# A nanobody against a MarR-type domain

The target is an HTH marR-type domain-containing protein from Bacteroidota.

Target sequence: MDEFIEIISQLSHLMGQAEEQTREEYHKLHLTITQMHYLETINFMHNPNVTELATQLNLSKPSVKAVVDKLIEKDCIYKVRSDADRRSAHLHLTEKGKLIQQMHDKAHRNIAELFMNKLSEEEITELKELLMKVLKE

Starting nanobody, numbered sequentially: EVQLVESGGGLVQPGGSLRLSCAASGRTFSINDMGWFRQAPGQEREFVALIDLGEGDADYSDSAKGRFTISRDNAKNTVYLQMNSLKPEDTGVYFCAAHVLLRGLKEYWGQGTQVTVSS

The predicted pose of the binder on its target:
């Protein structure tokens, strides 16, 4: 138990160093973890409307609307009505939103590279399976 | 899994105040934010307030701004909603929500606590 706690402490430090390095390069912009997840999801879905986003996230529409409104307030996304769908607005990332997404992706890539530089493909496969067990709800 | 228990609802006269509490239990270390939604009879559930448990940033609906304050006590895994200058239109069931981000975003709800603002 004590050895495992120490391993977790060292891992936490290593991951923090990788994130700090990325933050210094791009000047970290302030979003909560939840807000960042919304931004990632909107980017992945390529301009969803609020209903599509709520379905993808499997969340209530009031919760989704609250975070979408906050991201608009922070100038991370904006709404566009298309000619094809005038009844519903689609969500687009602003240039600021795209920068935040790119910075976040780089930090995750840097962390993943720390593991891949030290472990074989077989070991990464095993690690993925173990981590998925821990992350499983 | 996360369980949420609301308390503090009741009957109050217009202009009065109430303080709602929501205590979280279970796997609380993974909760990223908590907040409050309300539902009046025959209406859809609507956002009231939300607080990030890490940095403490709070967001409010337009109807709550200036009258309601959300706060947190991370040691107790509890959030509070201080409701001042209550109006009859604030009447409804107030639900606590918590959001967890692990393999995806999950939303947990409490059972709700009734707030009634009436003469």
């Amino acid at each position: 138990m004590d050895e495992f706690i120490e391993i977790i402490s060292q891992l936490s430090h290593l991951m923090g160093q990788a994130e700090e390095q990325t933050r210094e390069e791009y000047h970290k912009l302030h979003l909560t973890i939840t807000q960042m997840h919304y931004l990632e999801t909107i980017n992945f879905m390529h301009n969803p409307n609020v209903t599509e986003l709520a379905t993808q996230l499997n969340l209530s529409k009031p919760s989704v609307k609250a975070v979408v409104d906050k991201l608009i307030e922070k100038d991370c996304i904006y709404k566009v009505r298309s000619d094809a769908d005038r009844r519903s607005a689609h969500l687009h990332l602003t240039e600021k939103g795209k920068l935040i997404q790119q910075m976040h992706d780089k930090a995750h890539r840097n962390i993943a590279e720390l593991f891949m530089n030290k472990l074989s493909e077989e070991e990464i496969t095993e690690l993925k399976e173990l981590l998925m067990k821990v992350l499983k709800e | 899994e996360v369980q949420l228990v609301e308390s503090g609802g009741g009957l109050v006269q217009p202009g009065g105040s109430l303080r709602l509490s929501c205590a979280a239990s279970g796997r609380t270390f993974s909760i990223n934010d908590m907040g409050w939604f309300r539902q009046a009879p025959g209406q859809e559930r609507e956002f009231v307030a939300l607080i990030d448990l890490g940095e403490g940033d709070a967001d409010y609906s337009d109807s709550a701004k200036g009258r309601f304050t959300i706060s947190r006590d991370n040691a107790k895994n509890t959030v509070y909603l201080q409701m001042n200058s209550l109006k009859p239109e604030d009447t409804g069931v107030y639900f606590c929500a918590a959001h967890v981000l692990l393999r995806g975003l999950k939303e947990y709800w409490g059972q709700g606590t009734q707030v009634t603002v009436s003469s």

All structures and binding outcomes here are computational predictions, and none has been measured.

## The binding loops

Problem 1. What does E55F/D57N/L105F do to the starting nanobody?

Solution. Computed binding goes down, so the parent sequence stays. In CDR2, E55 and D57 both hydrogen-bond to target H30, whereas F55 rests against target R23 and N57 makes only glancing contact. In CDR3, F105 keeps the leucine's contacts and adds target L57. The lost hydrogen bonds may outweigh this extra packing, or the ring may fit poorly.

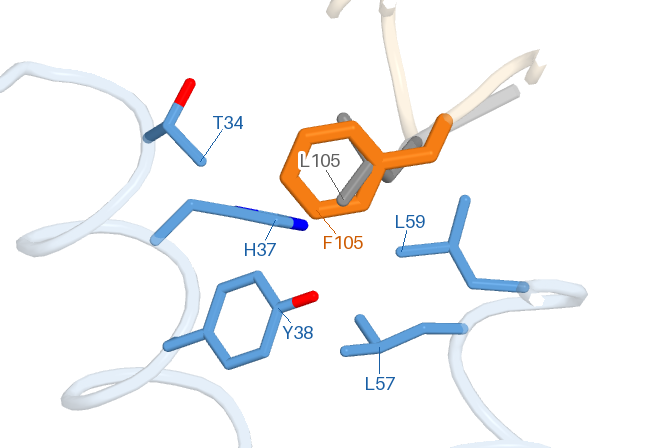
L105F beside target T34, H37, Y38, L57 and L59, with the old side chain gray, the new one orange and the target blue. These views use one predicted model apiece and draw its polar contacts as dashes; some don't hold up in repeat predictions, and the text doesn't count them.

Problem 2. How does E55Q/L101P/E107N fare?

Solution. Predicted affinity decreases sharply. In the parent's CDR3, L101 packs against target I33 and H37, and E107 hydrogen-bonds to target S60 and S63. The variant cannot be placed reliably, so its contacts are unknown. Proline might distort the loop, and the shorter asparagine might miss the serines.

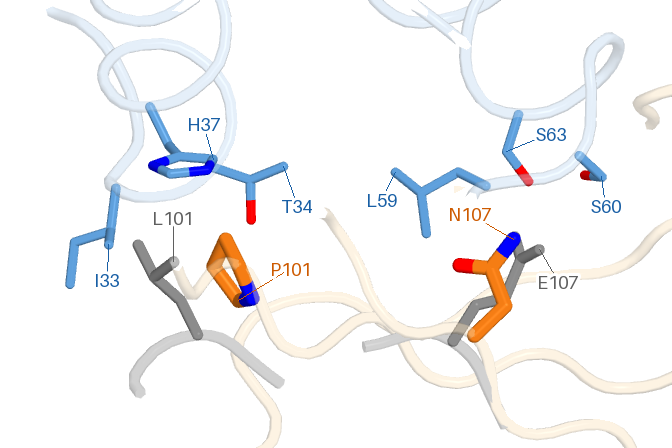
E107N and L101P overlaid on the parent's pose, with target I33, T34, H37, L59, S60 and S63.

Problem 3. What follows from N32F/L102M/Y108H?

Solution. The combination is predicted to be very damaging. Binder N32 in CDR1 and L102 and Y108 in CDR3 only graze the target, and no dependable binding mode emerges for the variant. The contacts do not explain so large a loss.

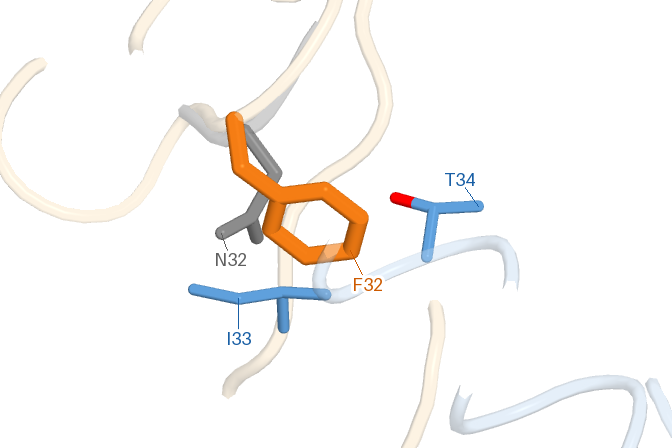
N32F overlaid on the parent's pose, near target I33 and T34.

Problem 4. What is the effect of D59P/K106Y/Y108A?

Solution. Predicted binding is greatly reduced, and the variant's placement is uncertain. Binder K106 and Y108 are peripheral, but D59 forms a salt bridge with target K70. Proline removes that charge and restricts the backbone, either of which could contribute.

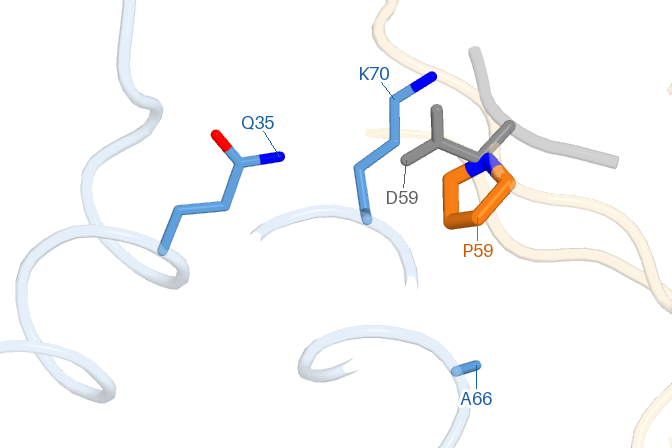
D59P with target Q35, A66 and K70.

Problem 5. How does E55V/E107M/Y108D compare with the parent sequence?

Solution. Computed binding falls steeply, again without a trustworthy pose. Valine and methionine cannot reproduce the glutamates' hydrogen bonds to target H30, S60 and S63. Both rounds replacing binder E107 do badly, which suggests an anchoring role, although both also alter E55.

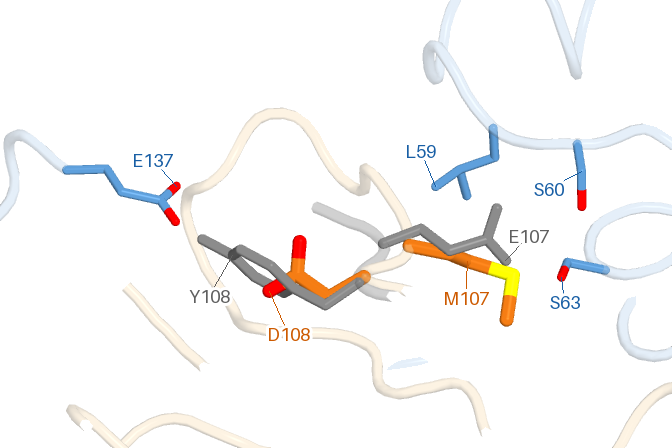
E107M and Y108D overlaid on the parent's pose, with target L59, S60, S63 and E137.

## Around the target helix bearing Q35 and H37

Problem 6. What happens with D57E/A58L/R103V?

Solution. Predicted affinity increases, and this variant becomes the parent sequence. Binder D57 hydrogen-bonds to target H30, while E57, one methylene longer, instead packs against target T32, hydrogen-bonds to Q35 and forms a salt bridge with K74. Binder position 58 makes no stable contact either way, and V103 keeps target L135 while giving up M132. The glutamate's reach is a plausible cause, though not an isolated one. The gain comes despite binder D59 now lying near the like-charged target E73.

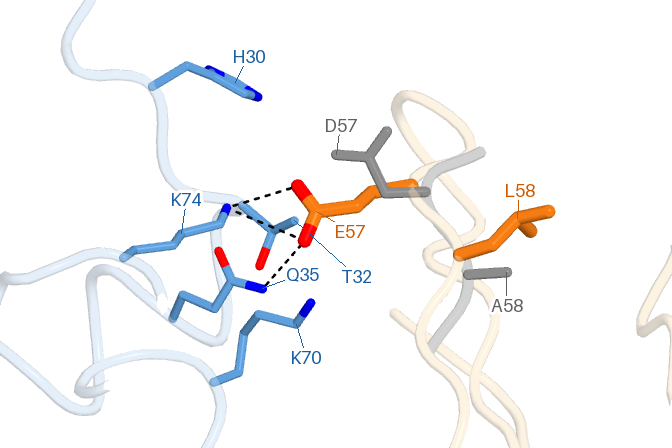
D57E and A58L with target H30, T32, Q35, K70 and K74.

Problem 7. What does L101F/G104T/L105I do in CDR3?

Solution. Predicted binding is improved, and all three mutations join the parent sequence. F101 adds target T34 to the leucine's contacts with I33 and H37. Where glycine has no lasting contact, T104 hydrogen-bonds to target E137 through both backbone and side chain. I105 retains target H37 and L59 but releases Y38.

Nearby, binder N32 replaces D33 as the hydrogen-bond partner of target T34, binder H99 bonds to target S63, and binder V103 meets target E137. The loop probably sits better as a whole, and no single mutation can take the credit.

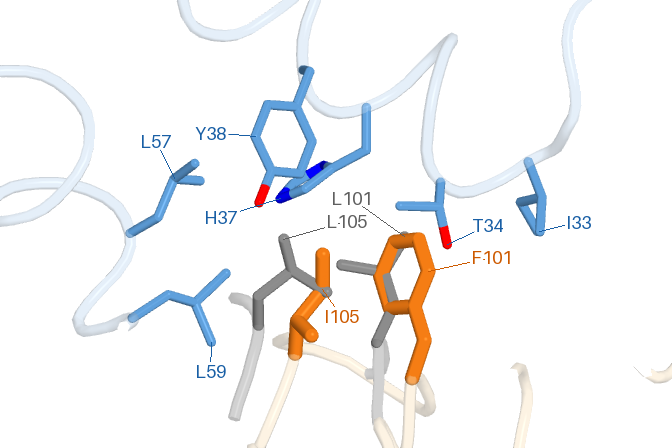
L105I and L101F with target I33, T34, H37, Y38, L57 and L59.

## CDR1 and the target's lysine patch

Problem 8. How does N32L/L102F/I105T fare?

Solution. Computed binding goes down. L32 trades the hydrogen bond to target T34 for packing on I33, and F102 merely brushes target L135. The smaller, polar T105 keeps target L59 but loses H37. Binder T104 also loses its backbone bond to target E137, suggesting a looser CDR3.

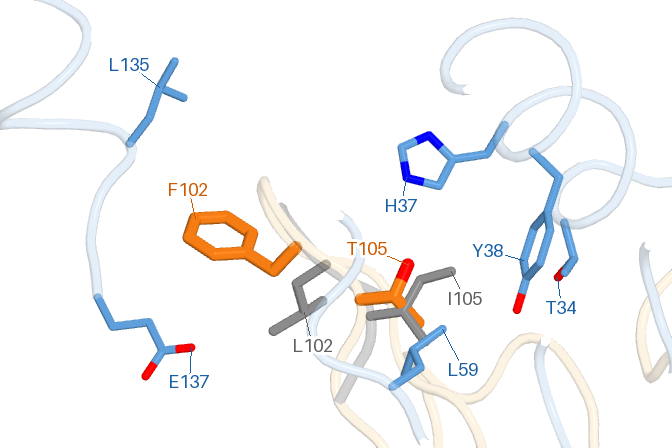
I105T and L102F with target T34, H37, Y38, L59, L135 and E137.

Problem 9. What comes of N32L/D59L/V103S?

Solution. This set is predicted to be damaging. Binder L59 escapes repulsion from target E73 but forfeits the salt bridge to K70, which binder E57 picks up. L32 again lacks the bond to target T34, S103 scarcely reaches target L135, and binder T104 lets go of target E137. Any electrostatic relief seems too small to cover these losses.

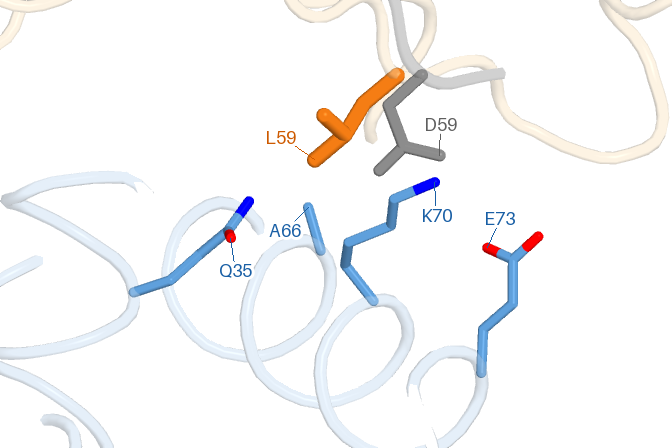
D59L with target Q35, A66, K70 and E73.

Problem 10. What is the result of N32D/E57R/L102I?

Solution. Predicted affinity decreases. R57 bonds to the backbone of target H30, but puts a positive charge near target K74 in place of a salt bridge, which is probably unfavorable. D32 loses the bond to target T34, while position 102 stays out of contact. Binder T104's bonds to target E137 also disappear.

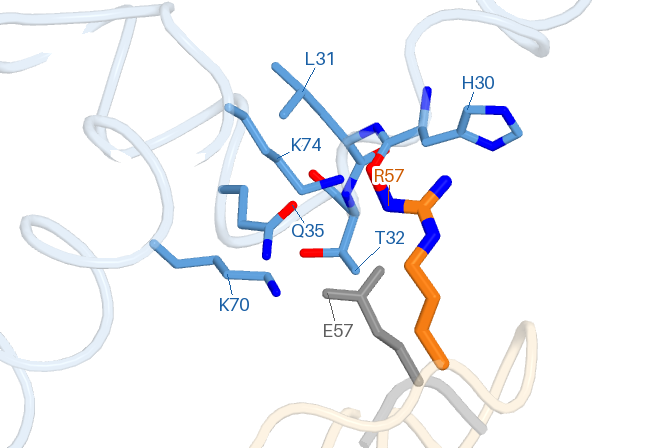
E57R with target H30, L31, T32, Q35, K70 and K74.

Problem 11. How does L58I/D59V/I105L compare?

Solution. Predicted binding is reduced. Binder position 58 has little contact before or after. V59 still touches target K70 but cannot pair with its charge, and binder N32 loses its bond to target T34. L105 regains target Y38, apparently without compensating for those polar contacts.

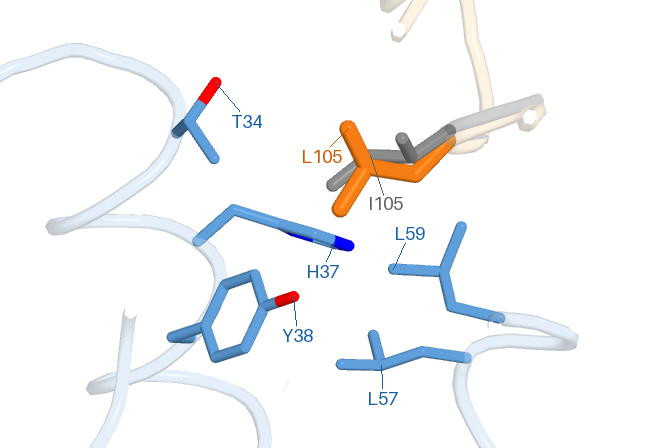
I105L with target T34, H37, Y38, L57 and L59.

Problem 12. What does N32Y/E55H/T104K do?

Solution. Computed binding drops. Y32 lies against target I33 instead of bonding to T34, and H55 loses the glutamate's faint contacts. Lysine might be expected to pair with target E137, yet K104 finds no steady partner. Threonine's short hydrogen-bonding side chain may suit this spot better than a long, flexible charged one.

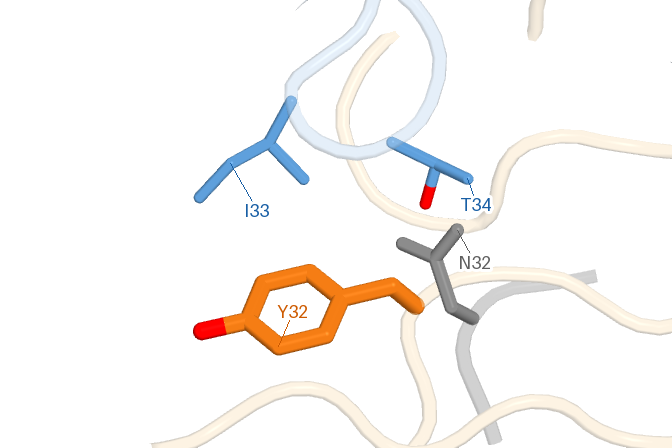
N32Y with target I33 and T34.

## CDR3 between target H37 and the C terminus

Problem 13. What follows from E55D/F101R/L102T?

Solution. Predicted affinity decreases. D55 gains a hydrogen bond to target H30 and R101 gains one to target H37, while T102 only skims target E137. However, target T34 loses both its packing with binder position 101 and its bond to binder N32. The new bonds may not repay those losses and the cost of partly burying arginine.

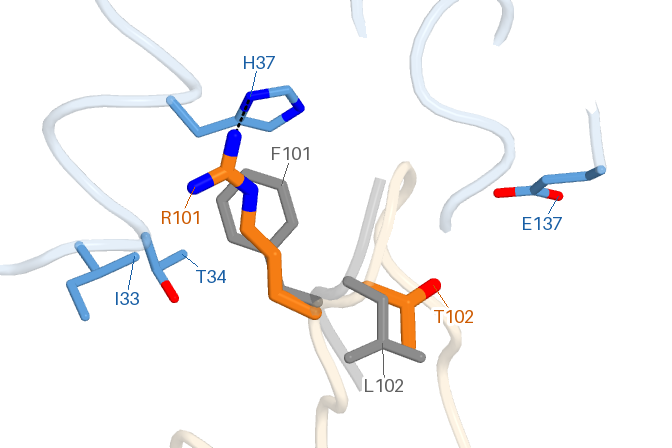
F101R and L102T with target I33, T34, H37 and E137.

Problem 14. What is the effect of E57D/V103F/I105F?

Solution. Predicted binding is severely reduced. The shorter D57 keeps target T32 but loses Q35 and K74, consistent with a need for glutamate's length. F103 retains target L135 without E137, and F105 spreads onto target T34, Y38 and L57. Binder T104 loses its backbone bond to target E137, so the two rings may displace the loop.

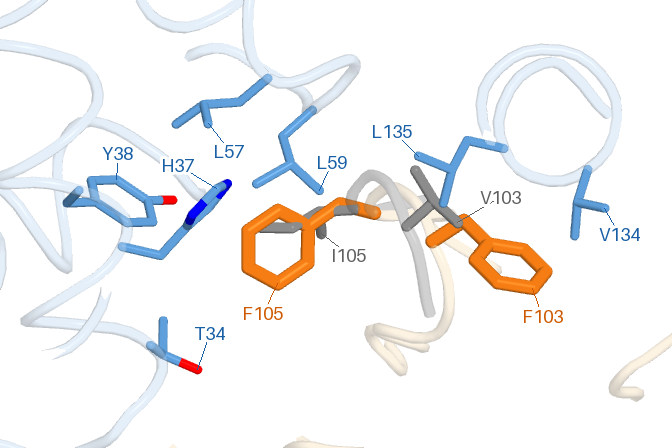
I105F and V103F with target T34, H37, Y38, L57, L59, V134 and L135.

Problem 15. How does E55P/F101Y/V103L fare?

Solution. These mutations are predicted to be damaging together. P55 stays marginal, and Y101 gains a hydrogen bond to target H37 but leaves T34. L103 reaches target M132 in place of E137, and binder T104's bonds to that glutamate vanish. The longer leucine may steer CDR3 away from the target's C terminus.

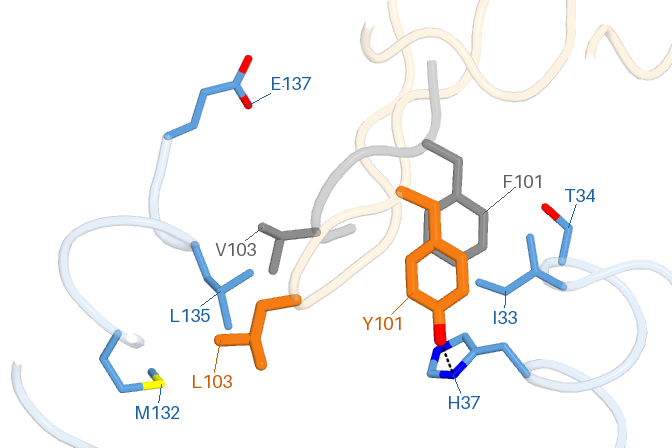
F101Y and V103L with target I33, T34, H37, M132, L135 and E137.

Problem 16. What happens with F101L/T104G/I105F?

Solution. Computed binding goes down. L101 gives up target T34, and G104 lacks threonine's bonds to target E137. F105 again covers more of the target, but broader packing does not appear to replace those contacts.

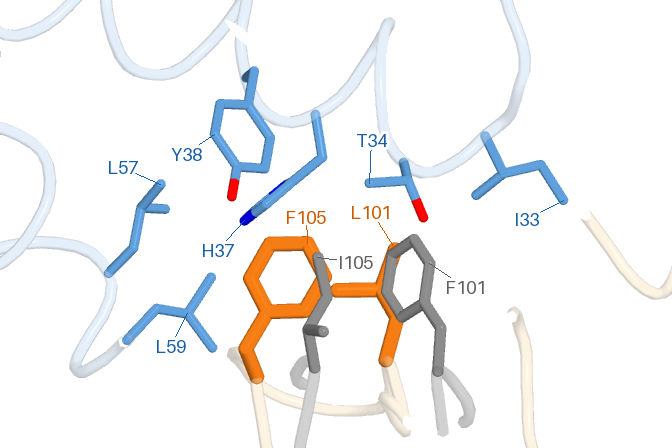
I105F and F101L with target I33, T34, H37, Y38, L57 and L59.

## The whole interface

The best design comes from round 7 and carries D57E/A58L/L101F/R103V/G104T/L105I. Its predicted binding is far better than that of the starting nanobody, with moderate confidence in the modelled interface.

Final sequence: EVQLVESGGGLVQPGGSLRLSCAASGRTFSINDMGWFRQAPGQEREFVALIDLGEGELDYSDSAKGRFTISRDNAKNTVYLQMNSLKPEDTGVYFCAAHVFLVTIKEYWGQGTQVTVSS

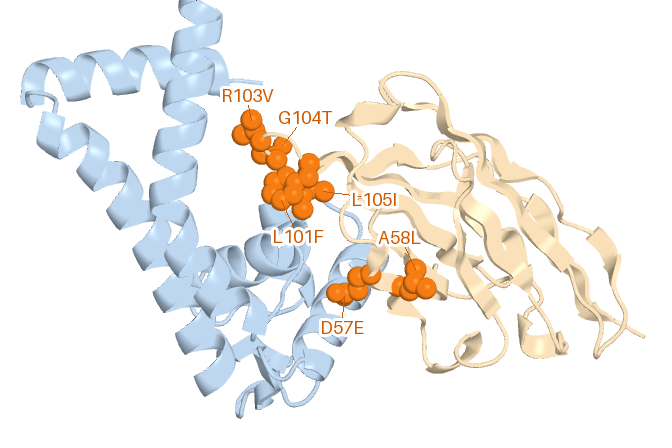
The final complex, with the target pale blue, the binder pale orange and side chains that differ from the start as orange spheres.

Because mutations are tested in groups, preferences at single positions remain inferences. In CDR3, the predictions favor phenylalanine at 101 against target I33, T34 and H37, compact branched hydrophobes at 103 and 105 against target L135 and L59 respectively, and threonine at 104 bonding to target E137.

Around that loop, they favor acidic side chains: E57 for target Q35 and K74, D59 for target K70, and E107 for target S60 and S63. The binder's N32 supplies an amide for target T34. Its framework F37 and F47 cover target P62, S63 and A66, though alternatives there are untested.

The predictions argue against proline at binder positions 59 or 101, a positive charge at 57, removal of the acids at 59 and 107, and bulkier residues at 32, 103 or 105. They generally favor keeping the polar anchors over adding packing at their expense.